Design review of an antibody Fv against a Pseudomonas helicase

The antibody covers a patch of this Pseudomonas helicase made up of the first residues of the target sequence, the beginning of one helix, and a loop that leads into another. Acidic side chains and arginines share the surface with alanines, leucines and a proline.

Target sequence: MAEGRARCRTALGARDGIAAKNLLGAILNEGGLAREAIGRIQVRDSFSLVELPEDGLERLLTKLKDTRVAGKQLKLRRYRED

Starting design: VH: QVQLKESGPGLVAPSQSLSITCTVSGFSLTSDSVNWVRQPPGKGLEWLGMIYSRGTTRYNSALKSRLSISKDNSKSQVFLKMNSLHTDDTARYYCARSLYGAMDYWGQGTTLTVSS VL: DIQMTQSPASLSASVGETVTITCRASGNINSFLAWYQQKQGKSPQLLVYYAKYLADGVPSRFSGSGSGTQYSLKINSLQPEDFGSYYCQHFRYYPQTFGGGTKLEIK

A model of the two together, with the target as the first chain:
Amino acid sequence: MAEGRARCRTALGARDGIAAKNLLGAILNEGGLAREAIGRIQVRDSFSLVELPEDGLERLLTKLKDTRVAGKQLKLRRYRED
Amino acid sequence: QVQLKESGPGLVAPSQSLSITCTVSGFSLTSDSVNWVRQPPGKGLEWLGMIYSRGTTRYNSALKSRLSISKDNSKSQVFLKMNSLHTDDTARYYCARSLYGAMDYWGQGTTLTVSS
Amino acid sequence: DIQMTQSPASLSASVGETVTITCRASGNINSFLAWYQQKQGKSPQLLVYYAKYLADGVPSRFSGSGSGTQYSLKINSLQPEDFGSYYCQHFRYYPQTFGGGTKLEIK
Repeated sequence: MAEGRARCRTALGARDGIAAKNLLGAILNEGGLAREAIGRIQVRDSFSLVELPEDGLERLLTKLKDTRVAGKQLKLRRYRED
Repeated sequence: QVQLKESGPGLVAPSQSLSITCTVSGFSLTSDSVNWVRQPPGKGLEWLGMIYSRGTTRYNSALKSRLSISKDNSKSQVFLKMNSLHTDDTARYYCARSLYGAMDYWGQGTTLTVSS
Repeated sequence: DIQMTQSPASLSASVGETVTITCRASGNINSFLAWYQQKQGKSPQLLVYYAKYLADGVPSRFSGSGSGTQYSLKINSLQPEDFGSYYCQHFRYYPQTFGGGTKLEIK
């Protein structure tokens, strides 16, 4: 993971209609980020992960709180690693 | 309104230690990172280090052995401590909020003079 | 550590002219670059982040460009309020470092 990024998770995955393209587009458009700020995106069957900047992450997640992708609420949150 | 304000001792003798406080308002230290930057008189900007919202710190490697950055989230204060001061540590010291690695809001700065 | 080489160190130009300031990074910084303006006696202010995005409230006469190791700030139609110093800064790796600055004087 690139320096200064955190991994975040949504409970939306491929089964929900998530693809890397539509997840990326939603975050860029509603989050107001540069593409360069977004790191690796991993879309799984039932959830997805995305690397986002550590700086201002809480503000970004609040900005995205009502964001929808594939008609469903994104609910993107910090991914806790054990 | 995002604001940052530095407060420090102004004048310090060589070999002593510096303590500068950055008081912030309009945002939470639990949500945002803060940088420290200094500027010697008539010279350019030098990044000193930063503290993330979660408390992790990063330091300029050239100064790492003398620097400590900490914070008190409940008081909205970030602290810069620097040991073993030299006259060439004379500078204006700024704190600044991070915007994804850039610095979007800066304090007014406080001047430190290191002199006998 | 990445070193930022900024040029020119000083520049004189007239109101209405267009100027370009450049920064070269000693390694690829992938557009992780910001530009700041510092008016005399004041704190730095963010102009550009990620090489090309204007910060809020920055006039459109400012534009940033570049990639890899080479970056530029262009100021079209200089205004009297544009005099001061300009700094680039990378944030690709720690430590973050600044260019040496460009002092812009308006004739």

Residues are numbered sequentially along each chain, without an antibody numbering scheme. All structures and binding effects described here come from computation, and none has been measured. Each candidate is made from the baseline, the best design so far, and is compared with it.

1. Heavy-chain D32E is paired with light-chain Y50L. In the starting design, heavy-chain Asp32 in CDR-H1 forms a salt bridge with target Arg59, while light-chain Tyr50 in CDR-L2 lies against target Ala34, Glu36 and Ala37. Predicted binding after these changes is sharply reduced, and neither is kept. The antibody cannot be placed reliably on the target, so there are no new contacts to inspect. Leucine may cover the helix less well than a flat ring, or the longer glutamate may misplace the salt bridge.

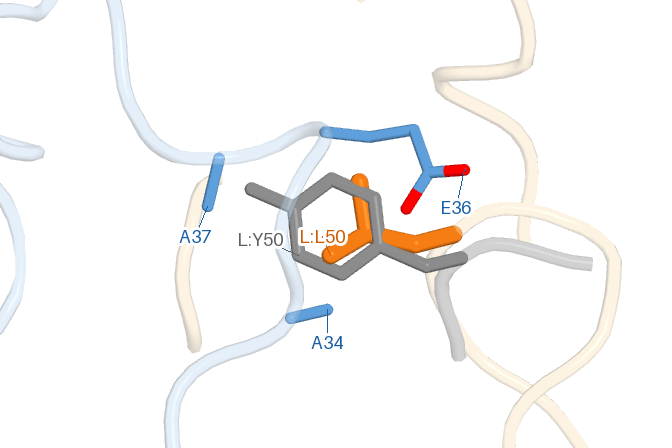
Light-chain Y50L beside target Ala34, Glu36 and Ala37, with the old side chain in gray, the new one in orange and the target residues in blue. Each close-up shows one of several predicted models, with close polar atoms joined by dashes; some don't hold up in repeat predictions, and the text doesn't count them.

2. Heavy-chain Y52N replaces a CDR-H2 ring that rests on target Glu54 with a small amide. Modelled binding is about flat against the baseline, which stays as it is. Asn52 only grazes target Glu54, but heavy-chain Ser31 and Asp32 gain hydrogen bonds to the backbone of target Gly56. These may offset the lost packing, or the ring may contribute little to begin with.

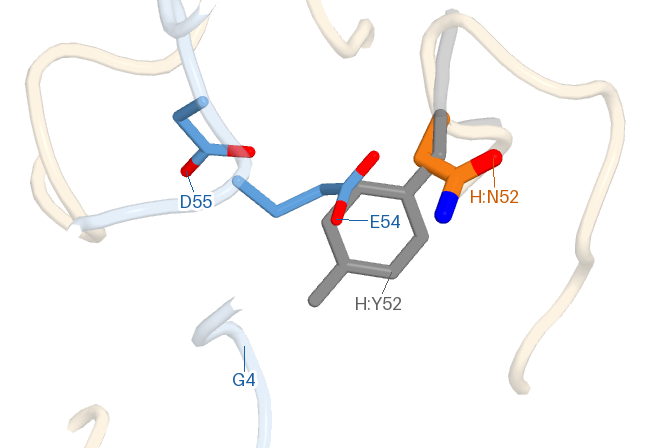
Heavy-chain Y52N with target Gly4, Glu54 and Asp55.

3. This candidate combines heavy-chain S33H with light-chain Y53E. The serine, in CDR-H1, hydrogen-bonds to target Asp55, and the tyrosine, in CDR-L2, sits against target Ala34. With both changes, the antibody is expected to bind far less tightly, and the baseline stands. No dependable model of the complex emerges. Histidine may be too bulky beside target Asp55, and the new glutamate puts a negative charge near target Glu36, so either change could be responsible.

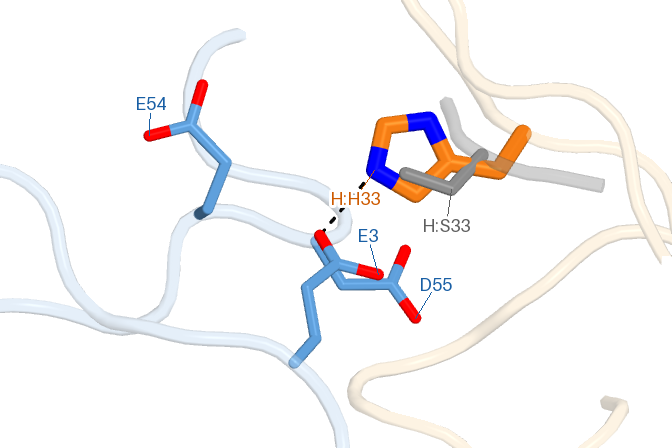
Heavy-chain S33H with target Glu3, Glu54 and Asp55.

4. Heavy-chain R97K comes with light-chain Y53D. The arginine, in CDR-H3, lies close to the like charge of target Arg59, and the tyrosine contacts target Ala34. The pair renders the antibody much less sticky toward the target in the prediction, and is dropped. Its position on the target is uncertain. Lysine retains the positive charge and probably relieves little repulsion, while aspartate again trades a ring for an acid near target Glu36. That shared feature is suggestive, though not isolated.

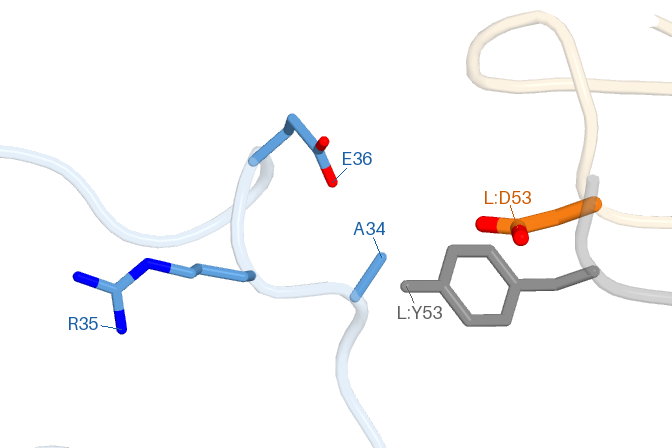
Light-chain Y53D with target Ala34, Arg35 and Glu36.

5. Heavy-chain Y52H and S98H introduce two histidines. Tyr52 rests on target Glu54, and Ser98 in CDR-H3 both touches and hydrogen-bonds to target Asp55. The computed result is a loss in affinity relative to the baseline, so neither is adopted. His52 has no stable contact, His98 only brushes target Asp55, and heavy-chain Gly101 loses its backbone hydrogen bond to that aspartate. The light chain gains contacts with target Met1 and Ala2 but loses a hydrogen bond to target Glu3. A ring in place of the serine plausibly disturbs the close fit around the aspartate.

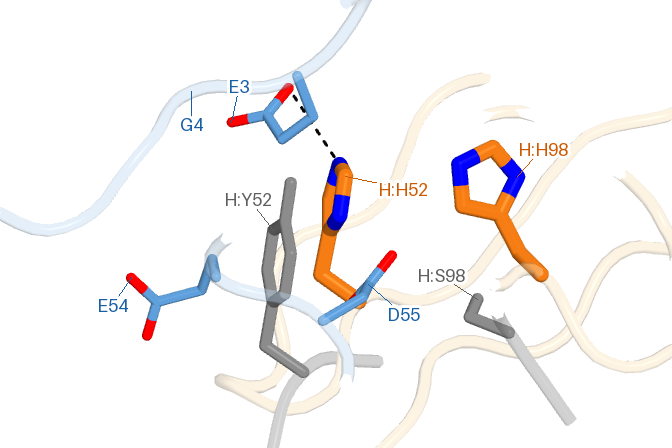
Heavy-chain Y52H and S98H with target Glu3, Gly4, Glu54 and Asp55.

6. Light-chain Y50R, made alone, replaces the ring lying across target Ala34, Glu36 and Ala37. The change seems to hurt predicted binding badly, and the tyrosine stays. The model finds no convincing bound arrangement. Although arginine could in principle pair with target Glu36, this alanine-rich spot appears to suit a compact ring better than a long, flexible, charged side chain.

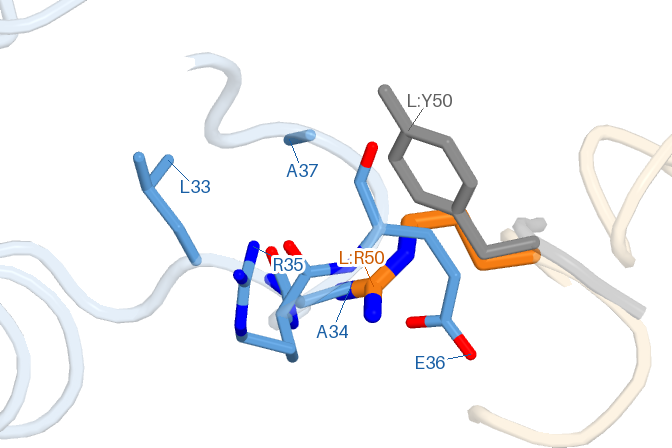
Light-chain Y50R, laid onto the baseline's pose, with target Leu33, Ala34, Arg35, Glu36 and Ala37.

7. Heavy-chain Y100L is combined with light-chain F32Y. The CDR-H3 tyrosine nestles against target Leu33, Pro53 and Asp55, while the CDR-L1 phenylalanine only skims target Arg5 and Glu36. Predicted binding after these changes is reduced, and the baseline holds. Heavy-chain Leu100 keeps the two nonpolar contacts but loses target Asp55. Light-chain Tyr32 hydrogen-bonds to target Arg5, while light-chain Tyr94 loses its backbone hydrogen bond to target Glu3. The new bond apparently does not repay these losses.

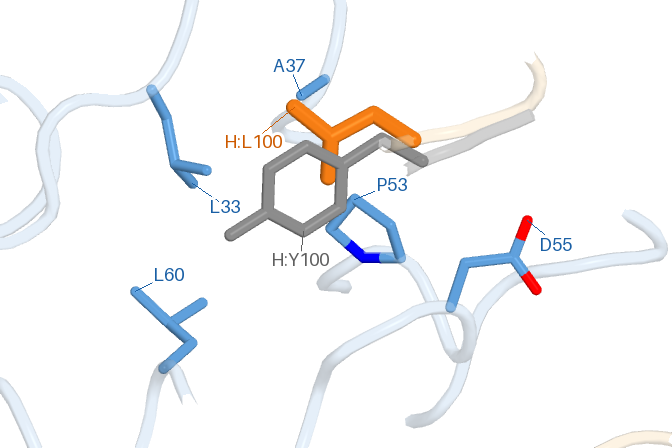
Heavy-chain Y100L with target Leu33, Ala37, Pro53, Asp55 and Leu60.

8. Heavy-chain Y100H puts a smaller, more polar ring where tyrosine meets target Leu33, Pro53 and Asp55. With it, the antibody is expected to bind about as tightly as before, and the change is not carried forward. His100 retains only target Pro53. Elsewhere in the heavy chain, Arg58 gains a salt bridge to target Glu3, Asp32 bonds to the backbone of target Gly56, and Tyr52 shifts from target Glu54 to Gly4. Light-chain Tyr94 loses its backbone bond to target Glu3. The gains and losses may roughly cancel.

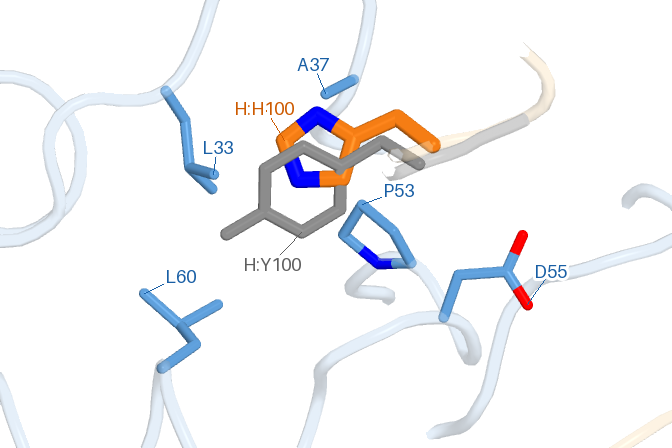
Heavy-chain Y100H with target Leu33, Ala37, Pro53, Asp55 and Leu60.

9. Heavy-chain S33M and G101A enlarge two residues that hydrogen-bond to target Asp55, the CDR-H3 glycine doing so through its backbone. Together they leave the modelled antibody far less sticky, and both are discarded. No trustworthy placement on the target results. Methionine may overfill the space beside the aspartate, and even an added methyl group can obstruct a loop shape that glycine allows.

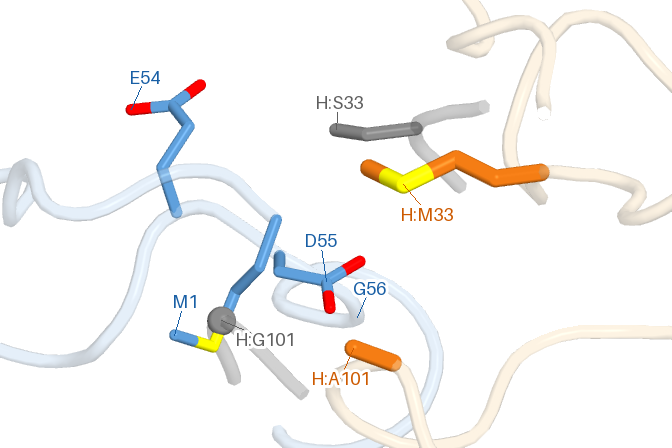
Heavy-chain S33M and G101A with target Met1, Glu54, Asp55 and Gly56.

10. Light-chain Y50H accompanies light-chain Q96R. Tyr50 covers target Ala34, Glu36 and Ala37, whereas Gln96 in CDR-L3 has no lasting contact with the target. The antibody is predicted to gain affinity, and this candidate becomes the baseline. His50 keeps the same helix contacts, and Arg96 forms a salt bridge with target Asp55. Heavy-chain Tyr100 adds a backbone-to-backbone hydrogen bond with that aspartate and touches target Gly56, while heavy-chain Ser98 loses its packing against the aspartate. The new charge pair is a plausible explanation, but it is not tested alone.

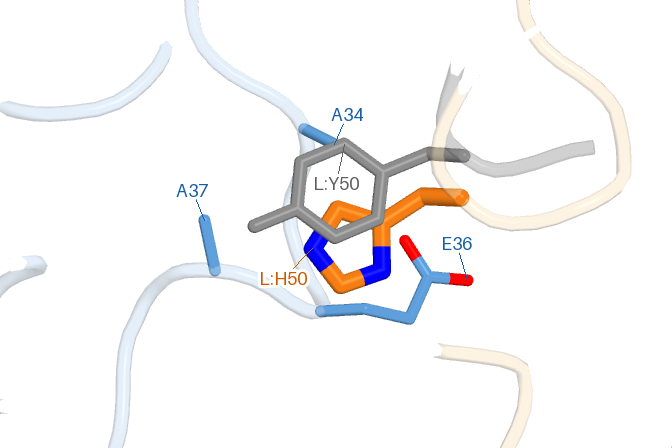
Light-chain Y50H with target Ala34, Glu36 and Ala37.

11. Heavy-chain Y100F is paired with light-chain R96N. The tyrosine contacts target Leu33, Pro53 and Gly56 and shares a backbone hydrogen bond with target Asp55, the arginine's salt-bridge partner. The pair seems to hurt computed binding and is not kept. Light-chain Asn96 makes no stable contact. Heavy-chain Phe100 keeps the packing and also touches target Leu60, but lacks the backbone bond. Target Glu36 loses its contacts with light-chain Tyr53 and meets light-chain Phe32 instead. Losing the salt bridge probably matters, though the missing hydroxyl may contribute.

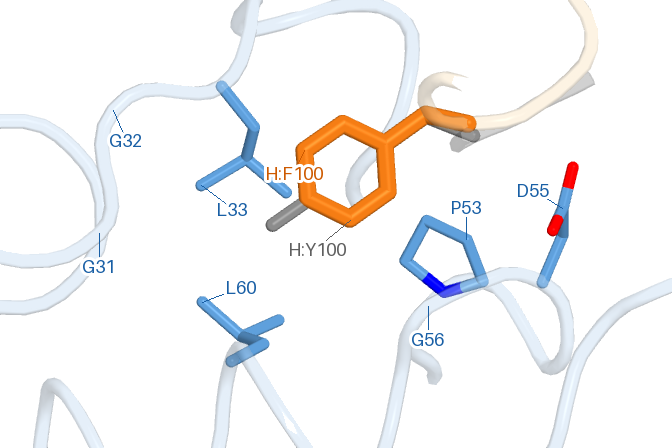
Heavy-chain Y100F with target residues including Leu33, Pro53, Asp55, Gly56 and Leu60.

12. Heavy-chain D32N and L99Y alter the salt-bridge partner of target Arg59 and a CDR-H3 leucine that lightly brushes target Asp55, Gly56 and Arg59. Predicted binding is down against the baseline, which remains in place. Asn32 holds target Arg59 with a hydrogen bond in place of the salt bridge, and Tyr99 makes only glancing contacts. Heavy-chain Tyr100 loses its backbone bond with target Asp55, and CDR-L2 loses some packing on target Glu36 and Ala37. The candidate seems to give up a charge pair while adding bulk that finds no use.

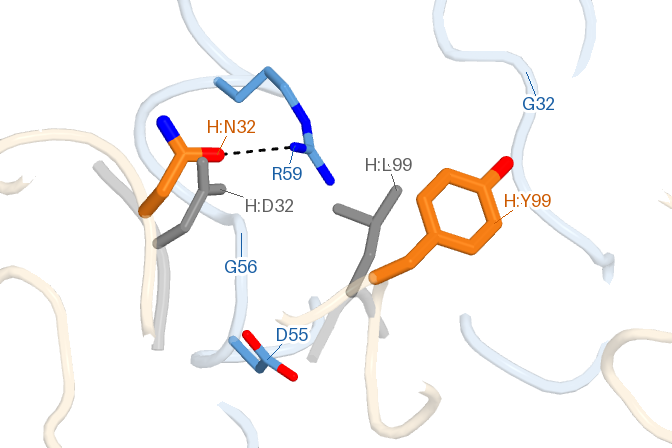
Heavy-chain L99Y and D32N with target Gly32, Asp55, Gly56 and Arg59.

13. Heavy-chain S98E comes with light-chain Y53S. The original serine hydrogen-bonds to target Asp55, and in this baseline the tyrosine lies against target Ala34 and Glu36, hydrogen-bonding to the latter. With these changes, the antibody is expected to bind much less tightly, and both are set aside. The modelled complex is too uncertain to give contacts. Glutamate beside target Asp55 would bring like charges together, and a serine in CDR-L2 is probably too short to replace the ring.

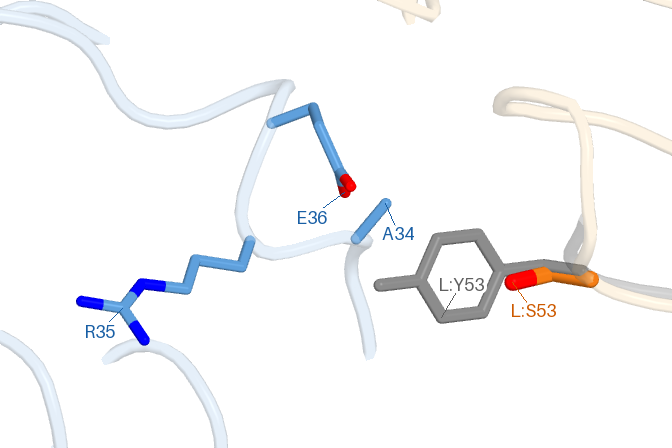
Light-chain Y53S, laid onto the baseline's pose, with target Ala34, Arg35 and Glu36.

14. Light-chain R92F replaces a CDR-L3 arginine that scarcely reaches target Ala2 and Glu3. The change renders the antibody stickier in the prediction and joins the baseline. Phe92 lies against target Met1 and Ala2, and its backbone hydrogen-bonds to that of target Glu3. Light-chain Phe32 also gains contact with target Ala2, and heavy-chain Tyr100 adds a backbone bond to target Asp55, although light-chain His50 loses target Ala37. The gain belongs to this single change, likely because a nonpolar ring suits methionine and alanine better than a charged group does.

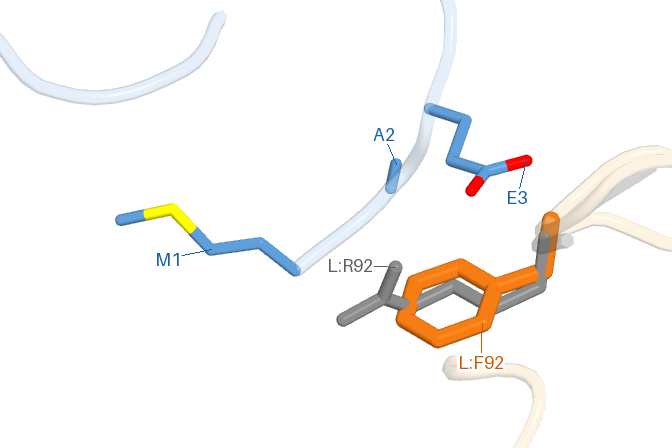
Light-chain R92F with target Met1, Ala2 and Glu3.

15. Light-chain H50Y restores the starting residue, and light-chain Y94F removes a hydroxyl in CDR-L3. His50 touches target Ala34 and Glu36, while Tyr94 rests on target Glu3 and makes a backbone hydrogen bond to it. The antibody shows a computed gain in affinity over the baseline, and both changes are carried forward. Tyr50 recovers target Ala37, and Phe94 keeps its hold on target Glu3 while adding target Gly4. Heavy-chain Tyr100 loses its recently added backbone bond to target Asp55. Fuller packing at either light-chain site could explain the gain.

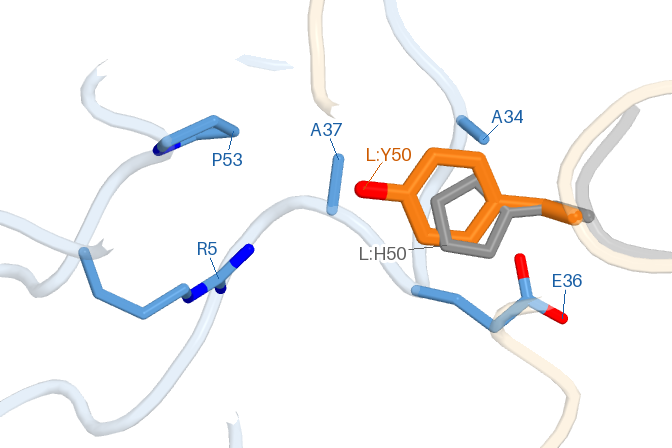
Light-chain H50Y with target Arg5, Ala34, Glu36, Ala37 and Pro53.

16. Light-chain Y50W and Y53Q replace the two tyrosines that together cover target Ala34, Glu36 and Ala37, with Tyr53 also hydrogen-bonding to the glutamate. The pair appears to hurt predicted binding severely, so both tyrosines stay. Trp50 touches the alanines but loses target Glu36, and Gln53 has no persistent contact. Light-chain Phe32 picks up that glutamate. Heavy-chain Tyr100 exchanges one backbone bond to target Asp55 for another and loses target Gly56 and Leu60. This suggests that a poorer fit in CDR-L2 unsettles CDR-H3 as well.

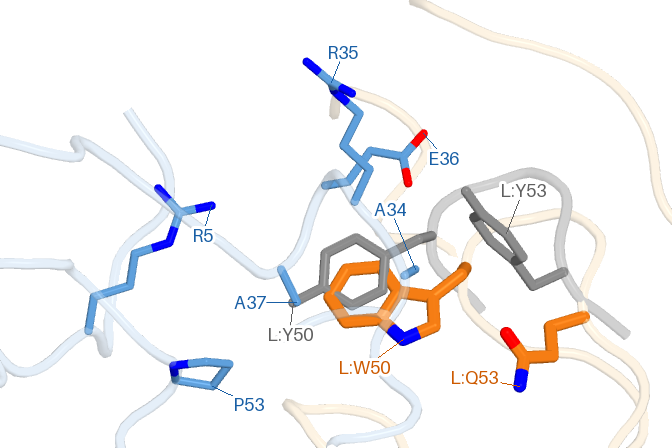
Light-chain Y50W and Y53Q with target Arg5, Ala34, Arg35, Glu36, Ala37 and Pro53.

17. Heavy-chain S33A and M103L change the serine that hydrogen-bonds to target Asp55 and a CDR-H3 methionine with no regular target contact. Predicted binding after these changes is improved, and both are kept. Ala33 sits against target Asp55, while Leu103 still makes no stable contact. Heavy-chain Asp32 adds packing against target Arg59, heavy-chain Tyr100 regains its backbone bond to target Asp55, and light-chain Arg96 bonds to the backbone of target Glu3. Small size may matter more than the serine's hydroxyl. Any contribution from the leucine is not explained by direct contacts.

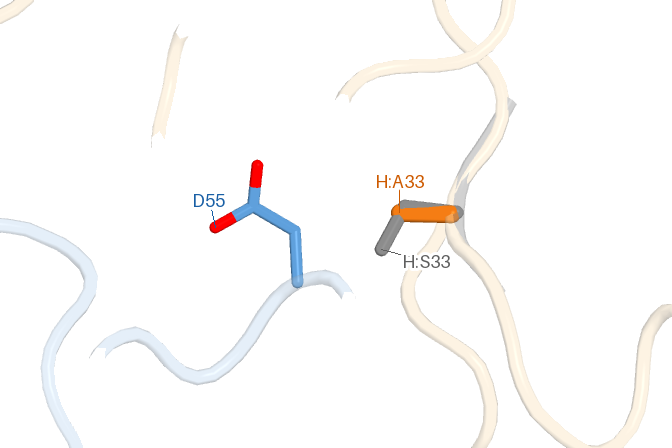
Heavy-chain S33A with target Asp55.

Candidate 17 is the best design overall and is predicted to bind far better than the start, with a confidently modelled interface. It carries heavy-chain S33A and M103L and light-chain R92F, Y94F and Q96R, with light-chain position 50 back at tyrosine.

Final design: VH: QVQLKESGPGLVAPSQSLSITCTVSGFSLTSDAVNWVRQPPGKGLEWLGMIYSRGTTRYNSALKSRLSISKDNSKSQVFLKMNSLHTDDTARYYCARSLYGALDYWGQGTTLTVSS VL: DIQMTQSPASLSASVGETVTITCRASGNINSFLAWYQQKQGKSPQLLVYYAKYLADGVPSRFSGSGSGTQYSLKINSLQPEDFGSYYCQHFFYFPRTFGGGTKLEIK

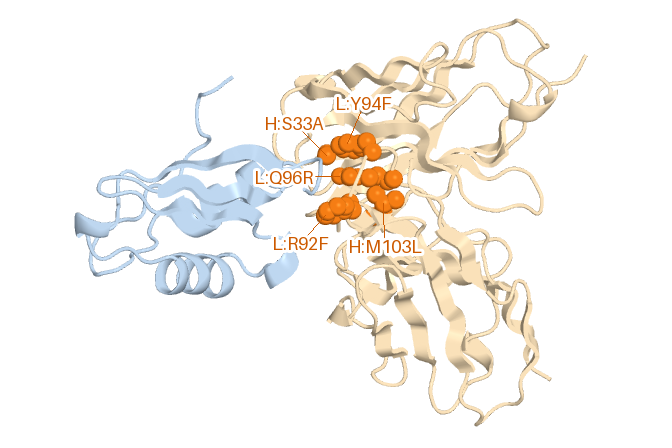
The whole final complex, with the target in pale blue, the antibody in pale orange and the side chains that differ from the start as orange spheres.

The predictions favor a binder that closely surrounds target Asp55, with small residues at heavy-chain positions 33, 98 and 101 (alanine, serine and glycine) and arginine at light-chain position 96. Nearby, heavy-chain Asp32 pairs with target Arg59, and heavy-chain Tyr100 covers target Leu33, Pro53 and Leu60. Histidine in place of that tyrosine, like asparagine at heavy-chain position 52, is tolerated in the starting design without a predicted gain.

Across the rest of the site, the predictions favor aromatic rings: light-chain Tyr50 and Tyr53 over target Ala34, Glu36 and Ala37, and light-chain Phe92 and Phe94 along target Met1 to Gly4. The clearest thing to avoid is arginine at light-chain position 50. Paired changes, which are less conclusive, also argue against leucine or tryptophan there, against acidic or small polar residues at light-chain position 53, against removing either the Asp55 or the Arg59 salt bridge to the target, and against bulk or negative charge at the small heavy-chain positions around target Asp55.